A phenylalanine at the very end of the target chain marks one edge of this binding site, which also takes in a short strand, a proline-containing loop and one face of a helix. The target is the UPF0102 protein HMPREF9443_01567 from Phascolarctobacterium, and the binder is a nanobody (VHH) of 117 residues. All structures and outcomes here are computed predictions, not laboratory measurements.

Target sequence: MSTPSRSSLGKYGEDFACRYLQNMGYKLLARNFRCHRYGEIDLIVEKSGCISFIEVKTRASTRFGRPIEAVTPAKQRKIHRCAEYYLQCRGLLEQPPVLSFDVVEIIIESTAAISIRHWPHCF

Starting binder sequence: QLQLVESGGGLVQAGGSMRLSCAASGYIFASLMGWHRQAPGKQRELVAKILLFYETYDDSVKGRFTISRDNTKNTVYLQMNSLKVEDTAVYYCAALRTGNTKTKDYWGQGTQVTVSS

Backbone model:
């Protein structure tokens, strides 16, 4: 019997984040959107005319009350450039929608206990 | 709500340079930010706009003006080089509504730029 690897945990958390956002009324626009120079965006979703670019943070932790880690300035810059590329691909740069850069935190405490937090307009 | 305060305007000789600043009271990085100008007797016109890192310029200022943004200072800039008398106007910073939402634009008070020959 083994615990999930870090790679498995990340995919698991991303699946939960995607389902959570869809249940909250978001439409999935893209998942793991790759921008060849800047990396990728975990989830791109849309609700009420706002396109949200989601960084998913997943961890397995039994520690209560631990604060969320901030998205580093370097990571923020990469996500912002990748979002710009996405908008360019969609022909949206000239008349862009409302944009949001969000964090969704997934804490897997046990097989039966998962905590989800959504931090809109985070960065 | 969101407040925009322009600074850096004044009198400058033709051929000179000037940098305008627009300090925002709130987070603006995800916003479409722009500089507009209004010369006497004319309608307000777009000069430049920026979204994330994507910059757009009116043809009359291309190659002479540069819009930029410093997220750590929550500030938008307009660097104006090779100024002409025709650039004389009140310059306004704006946070422009985007998409199909009917949220309003936010405008600064304006700063006068006067280019003398």
């Amino acid at each position: 019997m083994s615990t999930p690897s870090r790679s498995s945990l990340g995919k698991y958390g991303e699946d939960f984040a995607c389902r959570y956002l869809q249940n909250m009324g978001y439409k999935l626009l893209a998942r793991n959107f790759r921008c060849h120079r800047y990396g990728e965006i975990d989830l791109i979703v849309e609700k009420s005319g706002c396109i949200s670019f989601i960084e998913v943070k997943t961890r397995a932790s039994t520690r209560f009350g631990r604060p969320i880690e901030a998205v580093t300035p370097a990571k923020q810059r990469k996500i912002h450039r990748c979002a710009e590329y996405y908008l360019q691909c969609r022909g949206l740069l000239e008349q862009p929608p409302v944009l949001s850069f969000d964090v969704v935190e997934i804490i897997i405490e046990s097989t039966a206990a998962i905590s989800i937090r959504h931090w809109p307009h985070c960065f | 709500q969101l407040q925009l305060v322009e600074s850096g305007g004044g009198l400058v000789q033709a051929g000179g340079s000037m940098r305008l600043s627009c300090a925002a009271s709130g987070y603006i990085f995800a916003s479409l930010m722009g500089w507009h100008r209004q010369a006497p007797g004319k309608q307000r016109e777009l000069v430049a706009k920026i979204l994330l890192f994507y910059e757009t310029y009116d043809d009359s200022v291309k190659g002479r003006f540069t819009i930029s943004r410093d997220n750590t200072k929550n500030t938008v800039y307009l660097q104006m080089n090779s100024l002409k008398v025709e650039d004389t106007a009140v310059y306004y910073c704006a946070a422009l509504r985007t998409g199909n939402t009917k949220t309003k634009d936010y405008w600064g008070q304006g700063t006068q730029v006067t280019v003398s020959s």

Numbering runs sequentially along each chain and follows no antibody scheme. In the starting model, the binder's CDR1 touches target H80, P96, L99, F101 and F123. CDR2 lies against the helix around target E84 and the nearby loop and strand, while CDR3 meets target P96 to V98. Each round makes one substitution in the parent sequence, meaning the best design up to that point.

## Round 1: L to K at position 32

If the binder is changed from L to K at position 32, it is predicted to bind less strongly. This CDR1 leucine rests against target P96, and with lysine the complex cannot be modelled reliably. A proline ring offers a nonpolar surface and nothing to balance a charge, which probably makes leucine the better partner. L32 stays.

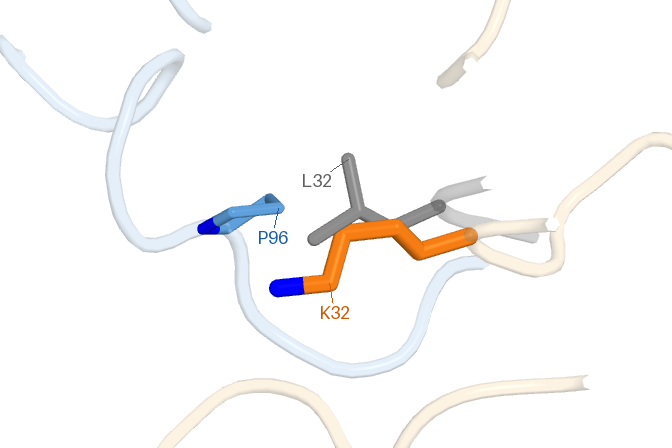
L to K at position 32 beside target P96, with the old side chain in gray, the new one in orange and the target in blue. In every panel, a dashed line is a polar contact in that particular model; the text follows the consensus of the predictions, so the two can differ.

## Round 2: F to Y at position 53

Following F to Y at position 53, the binder is expected to bind about as strongly as before. Either ring at this CDR2 position lies against target H80 and R81 on the helix. The added hydroxyl makes no new contact, so it seems to be tolerated without contributing. The parent sequence keeps F53.

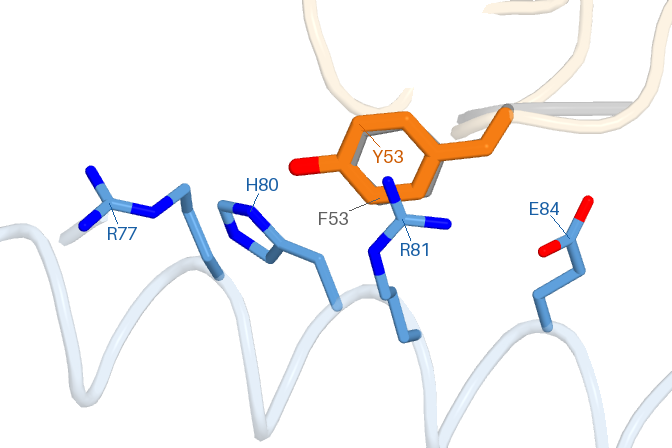
F to Y at position 53, with target R77, H80, R81 and E84.

## Round 3: K to H at position 49

What K to H at position 49 does is reduce predicted binding. Binder K49, in CDR2, only grazes target E94, and the histidine variant has no dependable placement. A long, positive side chain may benefit from the nearby glutamate even without close contact, whereas histidine is shorter and mostly neutral. The substitution is set aside.

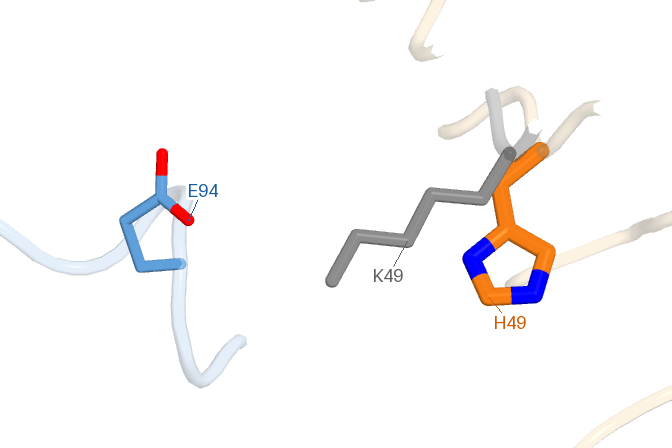
K to H at position 49, next to target E94.

## Round 4: Y to R at position 54

With Y to R at position 54, the binder likely ranks alongside the parent sequence. In CDR2, Y54 sits against target E84 and L93, hydrogen bonds to E94, and bonds to E84 through its own backbone. Arginine keeps the backbone bond and the L93 contact, gives up the packing on E84, and forms a salt bridge with E94. One polar link appears to stand in for the other, and with no clear gain Y54 stays.

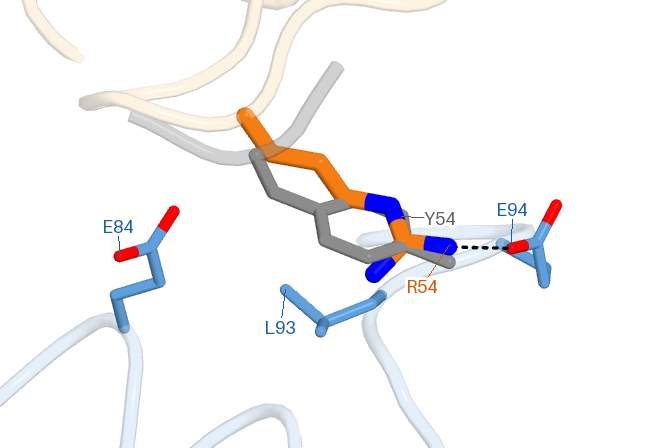
Y to R at position 54, with target E84, L93 and E94.

## Round 5: F to E at position 53

Predicted binding, given F to E at position 53, drops. Glutamate might look like a match for target R81, but the variant yields no trustworthy pose. The broad contact that an aromatic ring makes with target H80 and R81 is probably worth more than a possible charge pair. F53 is retained.

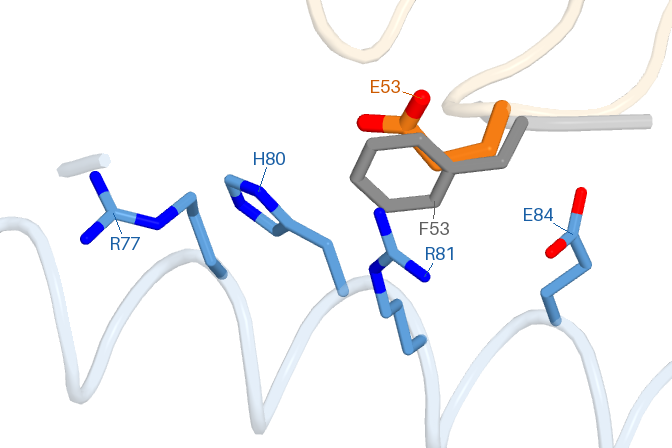
F to E at position 53, facing target R77, H80, R81 and E84.

## Round 6: K to I at position 49

K to I at position 49 is computed to be unfavorable. The lysine that brushes target E94 gives way to a branched, nonpolar residue, and the binder's position becomes uncertain. As with histidine, the lost positive charge may be responsible, though so faint a contact cannot settle the matter. K49 remains.

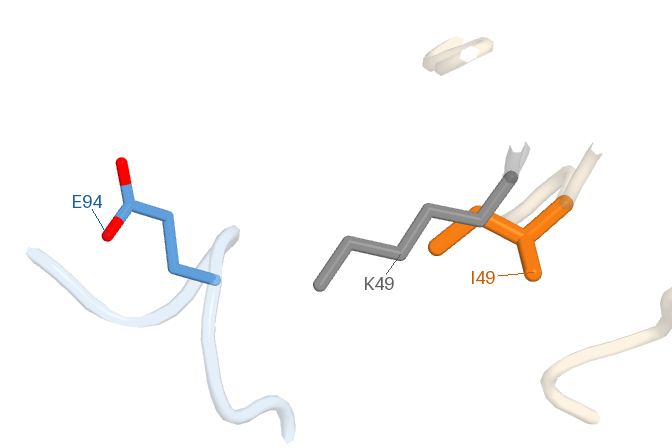
K to I at position 49, shown with target E94.

## Round 7: A to L at position 30

If the binder is changed from A to L at position 30, it is expected to hold the target less strongly. The methyl group of A30, in CDR1, tucks against target L99 and F101 on the strand. Leucine suits those neighbors chemically, yet no reliable complex emerges, which suggests there is too little room for it. The parent sequence is unchanged.

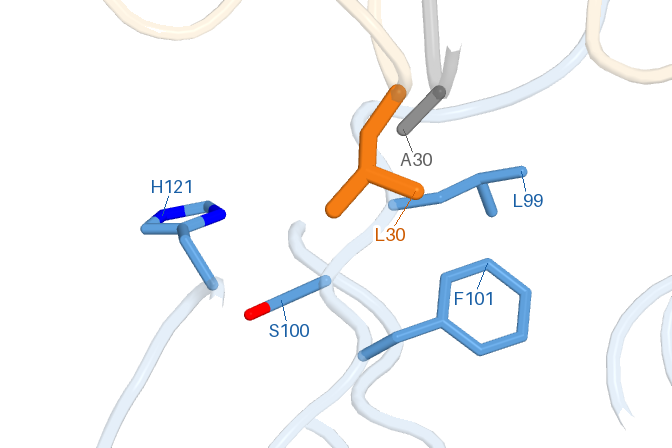
A to L at position 30, with target L99, S100, F101 and H121.

## Round 8: Y to L at position 54

Following Y to L at position 54, the binder is predicted to bind more weakly. Leucine could in principle cover target L93 as tyrosine does, but its side chain cannot hydrogen bond to target E94. That is a plausible cost, although the variant's pose is too uncertain to confirm it. Y54 is kept.

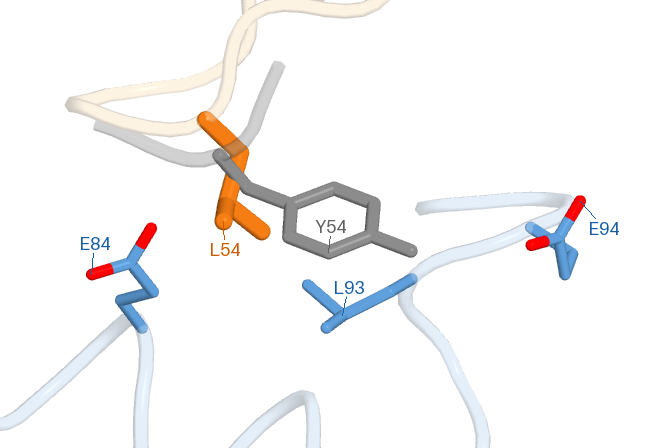
Y to L at position 54, near target E84, L93 and E94.

## Round 9: Y to K at position 54

The effect of Y to K at position 54 is to reduce modelled binding. Lysine is positive like arginine, but it gives no convincing pose to replace tyrosine's contacts with target E84, L93 and E94. Charge alone therefore seems insufficient. Tyrosine and arginine both have a flat group and a far-reaching hydrogen bond donor, which may be what fits here. The lysine is not carried forward.

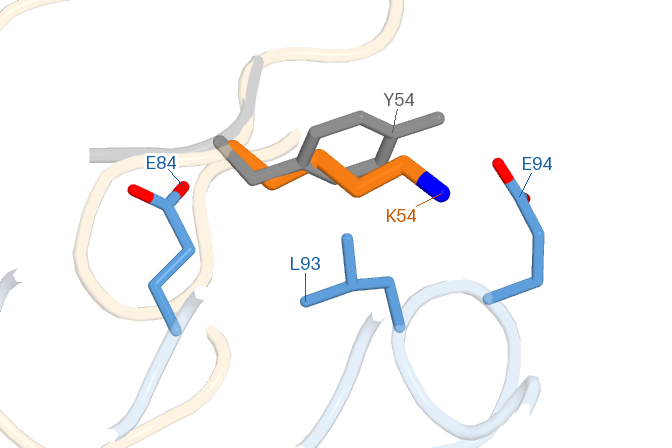
Y to K at position 54, with the variant laid onto the parent's pose beside target E84, L93 and E94.

## Round 10: F to W at position 53

With F to W at position 53, the binder likely ranks below the parent sequence. Phenylalanine and tyrosine both fit against target H80 and R81, whereas the tryptophan variant cannot be placed with confidence. Its wider double ring may be too much for the space along the helix. F53 stays.

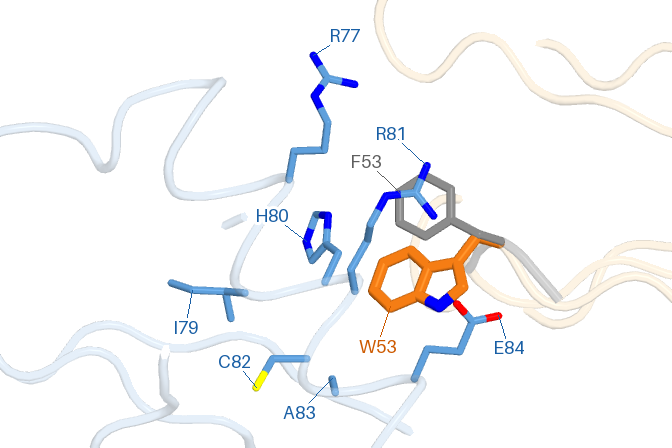
F to W at position 53, with the variant laid onto the parent's pose near target residues including H80, R81 and E84.

## Round 11: Y to V at position 54

Computed binding, given Y to V at position 54, falls. Valine is short and branches close to the backbone, so it probably struggles to reach target L93, and it has no polar group for target E94. The model leaves its actual contacts unresolved. The parent sequence stands.

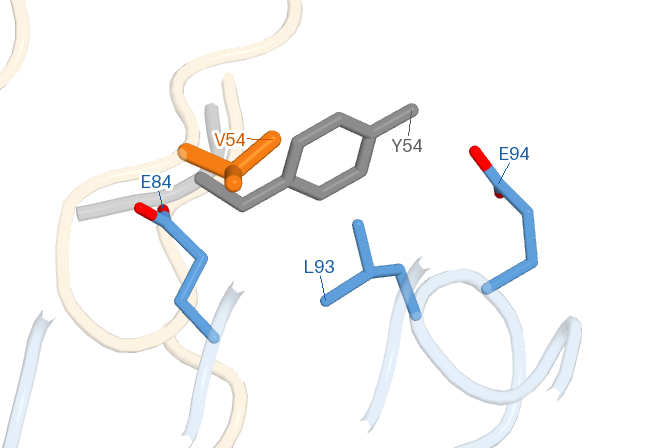
Y to V at position 54, alongside target E84, L93 and E94.

## Round 12: Y to F at position 54

Against this target, Y to F at position 54 is predicted to be unfavorable. Only the hydroxyl is removed, yet the binder no longer settles into a well-defined pose. This points to the hydrogen bond with target E94 as an important part of what tyrosine supplies, in line with the leucine and valine results. Y54 remains.

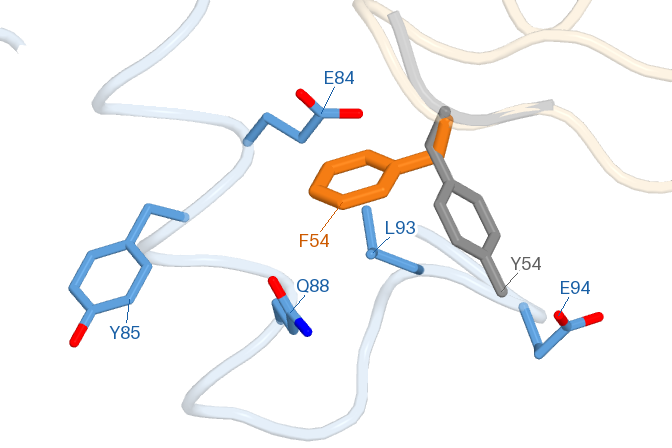
Y to F at position 54, with the variant laid onto the parent's pose among target E84, Y85, Q88, L93 and E94.

## Round 13: A to G at position 30

If the binder is changed from A to G at position 30, it is predicted to bind more strongly. Alanine's packing against target L99 and F101 gives way to a hydrogen bond between the backbones of binder G30 and target L99. Removing the methyl probably lets CDR1 approach the strand more closely, which also fits the result with leucine.

Elsewhere, binder Y27 gains contact with target H121, and binder F53 both packs against target E84 and makes a backbone hydrogen bond to it. Binder Y54 and T98 lose their packing on target E84 and P96, respectively. The G30 variant becomes the parent sequence.

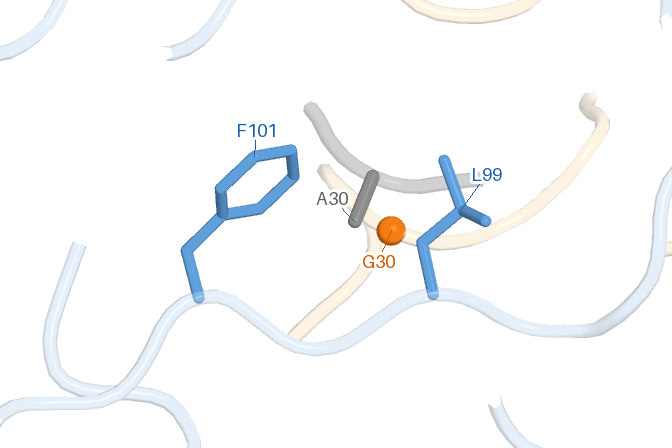
A to G at position 30, with target L99 and F101.

## Round 14: L to W at position 52

Following L to W at position 52, the binder is expected to bind far more weakly. L52, in CDR2, nestles between target A83 and E84 on the helix and L99 and F101 on the strand. Tryptophan likely overfills this mostly nonpolar hollow, and no credible complex is found. L52 is kept.

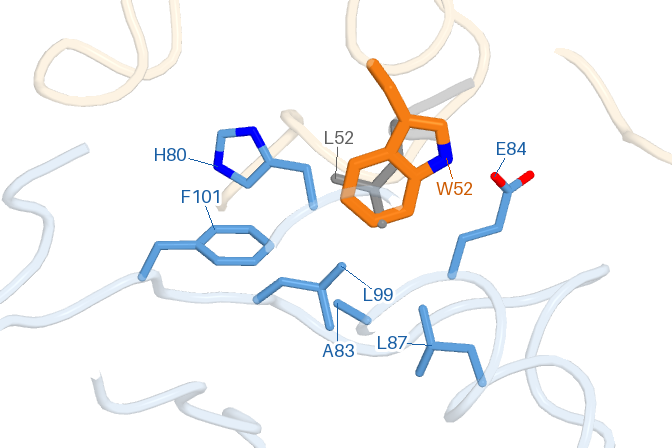
L to W at position 52, among target H80, A83, E84, L87, L99 and F101.

## Round 15: N to P at position 100

What N to P at position 100 does is boost predicted binding. The CDR3 asparagine hydrogen bonds to the backbone of target S48, while proline merely skims target G49. These contacts do not explain the gain. Proline restricts the backbone, so it may hold the loop in a useful shape. P100 joins G30 in the parent sequence.

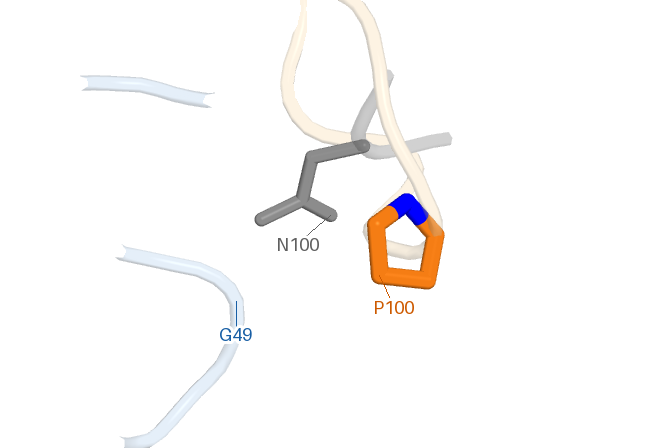
N to P at position 100, with the old binder laid onto the new pose beside target G49.

## Round 16: G to K at position 30

With G to K at position 30, the binder likely ranks far below the parent sequence. Glycine lies close enough to target L99 for their backbones to hydrogen bond, and the lysine variant has no reliable pose. A long, charged side chain probably finds neither space nor a partner against this nonpolar stretch of strand. G30 stays.

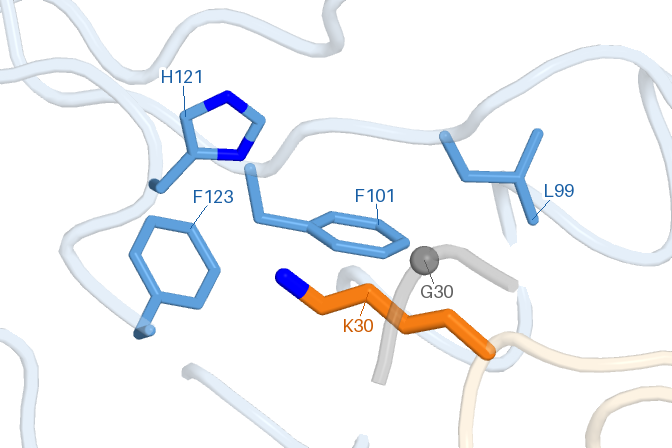
G to K at position 30, with target L99, F101, H121 and F123.

## Round 17: Y to G at position 27

Modelled binding, given Y to G at position 27, drops sharply. In the parent sequence, this CDR1 tyrosine lies against target S100 and H121 and hydrogen bonds to the backbone of target F101 and F123. Glycine removes the whole side chain and leaves the pose in doubt, suggesting that Y27 anchors this edge of the interface. It is retained.

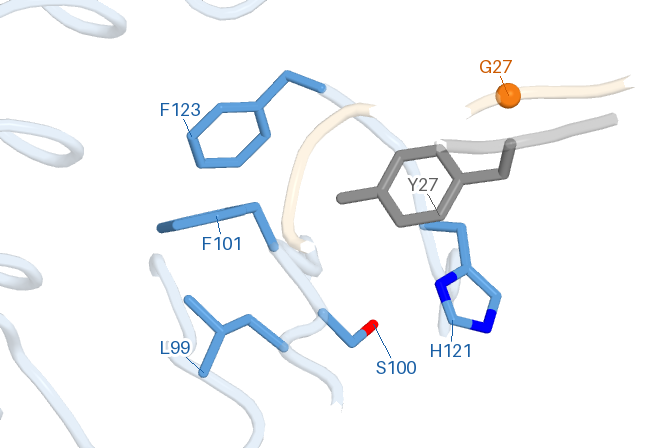
Y to G at position 27, with target L99, S100, F101, H121 and F123.

## Round 18: F to S at position 29

F to S at position 29 is computed to be strongly favorable. The CDR1 phenylalanine presses against target H80 and F101, whereas serine makes only glancing contact with those two and F123. Meanwhile, binder Y27 gains packing against target F123. The large ring may have been crowding the loop, so that a small residue lets its neighbor seat better. S29 is carried forward with G30 and P100.

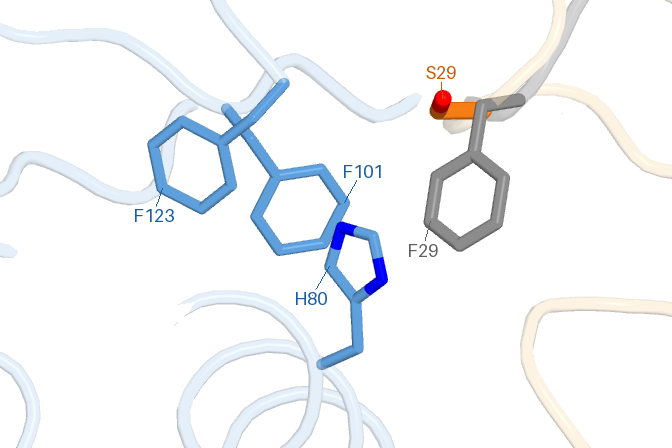
F to S at position 29, near target H80, F101 and F123.

## Round 19: Y to F at position 27

If the binder is changed from Y to F at position 27, it is predicted to bind far less strongly. The ring still meets target H121 and picks up C122, but it loses its packing on S100 and F123 and its hydrogen bonds to the backbone of F101 and F123. Binder S29 now bonds to the backbone of target F123, and binder F53 gains packing on target E84, but these do not make up the loss. The hydroxyl appears to fix the ring in place, and Y27 stays.

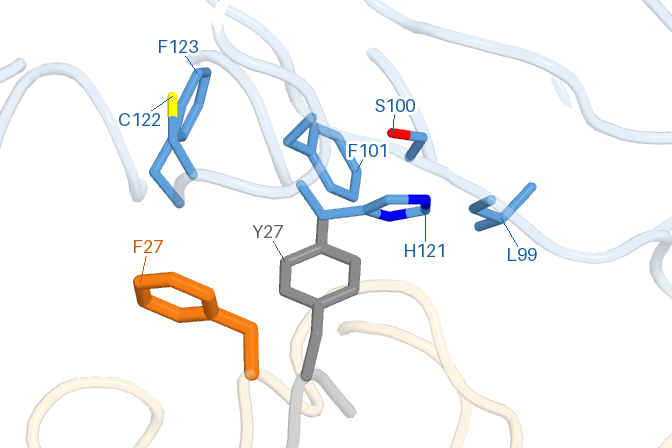
Y to F at position 27, with target L99, S100, F101, H121, C122 and F123.

## The resulting design

The best design of the series carries F to S at position 29, A to G at position 30 and N to P at position 100. It is predicted to bind far better than the starting sequence, and its interface is modelled with confidence.

Final binder sequence: QLQLVESGGGLVQAGGSMRLSCAASGYISGSLMGWHRQAPGKQRELVAKILLFYETYDDSVKGRFTISRDNTKNTVYLQMNSLKVEDTAVYYCAALRTGPTKTKDYWGQGTQVTVSS

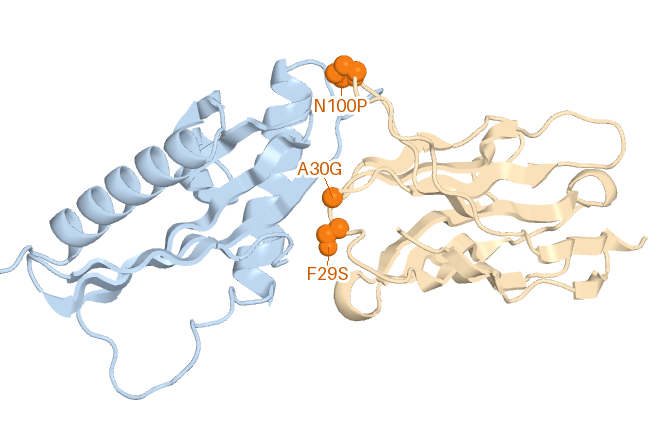
The whole final complex, with the target in pale blue, the binder in pale orange and the side chains that differ from the start as orange spheres.

## What the target wants from a binder

In CDR1, the predictions favor hydrogen bonds to the target's backbone. That means tyrosine at position 27, with its hydroxyl available to target F101 and F123, and glycine at position 30 against target L99. Between them, a small serine at position 29 does much better than phenylalanine.

In CDR2, they favor leucine at position 52 between the target's helix and strand, and a single aromatic ring at position 53 against target H80 and R81. Position 54 does best with tyrosine or arginine, which both cover target L93 and reach E94. Lysine is preferred to histidine or isoleucine at position 49.

Around target P96, binder L32 and L51 supply nonpolar contact and T98 a hydrogen bond, while binder R97 rests on target V98. Of these, only position 32 is varied here. Proline is favored over asparagine at binder position 100, possibly for the shape it gives CDR3.

The predictions argue against added bulk at positions 30 and 52, tryptophan or glutamate at 53, lysine at 30, 32 or 54, a purely nonpolar side chain at 54, and loss of the tyrosine hydroxyl at 27.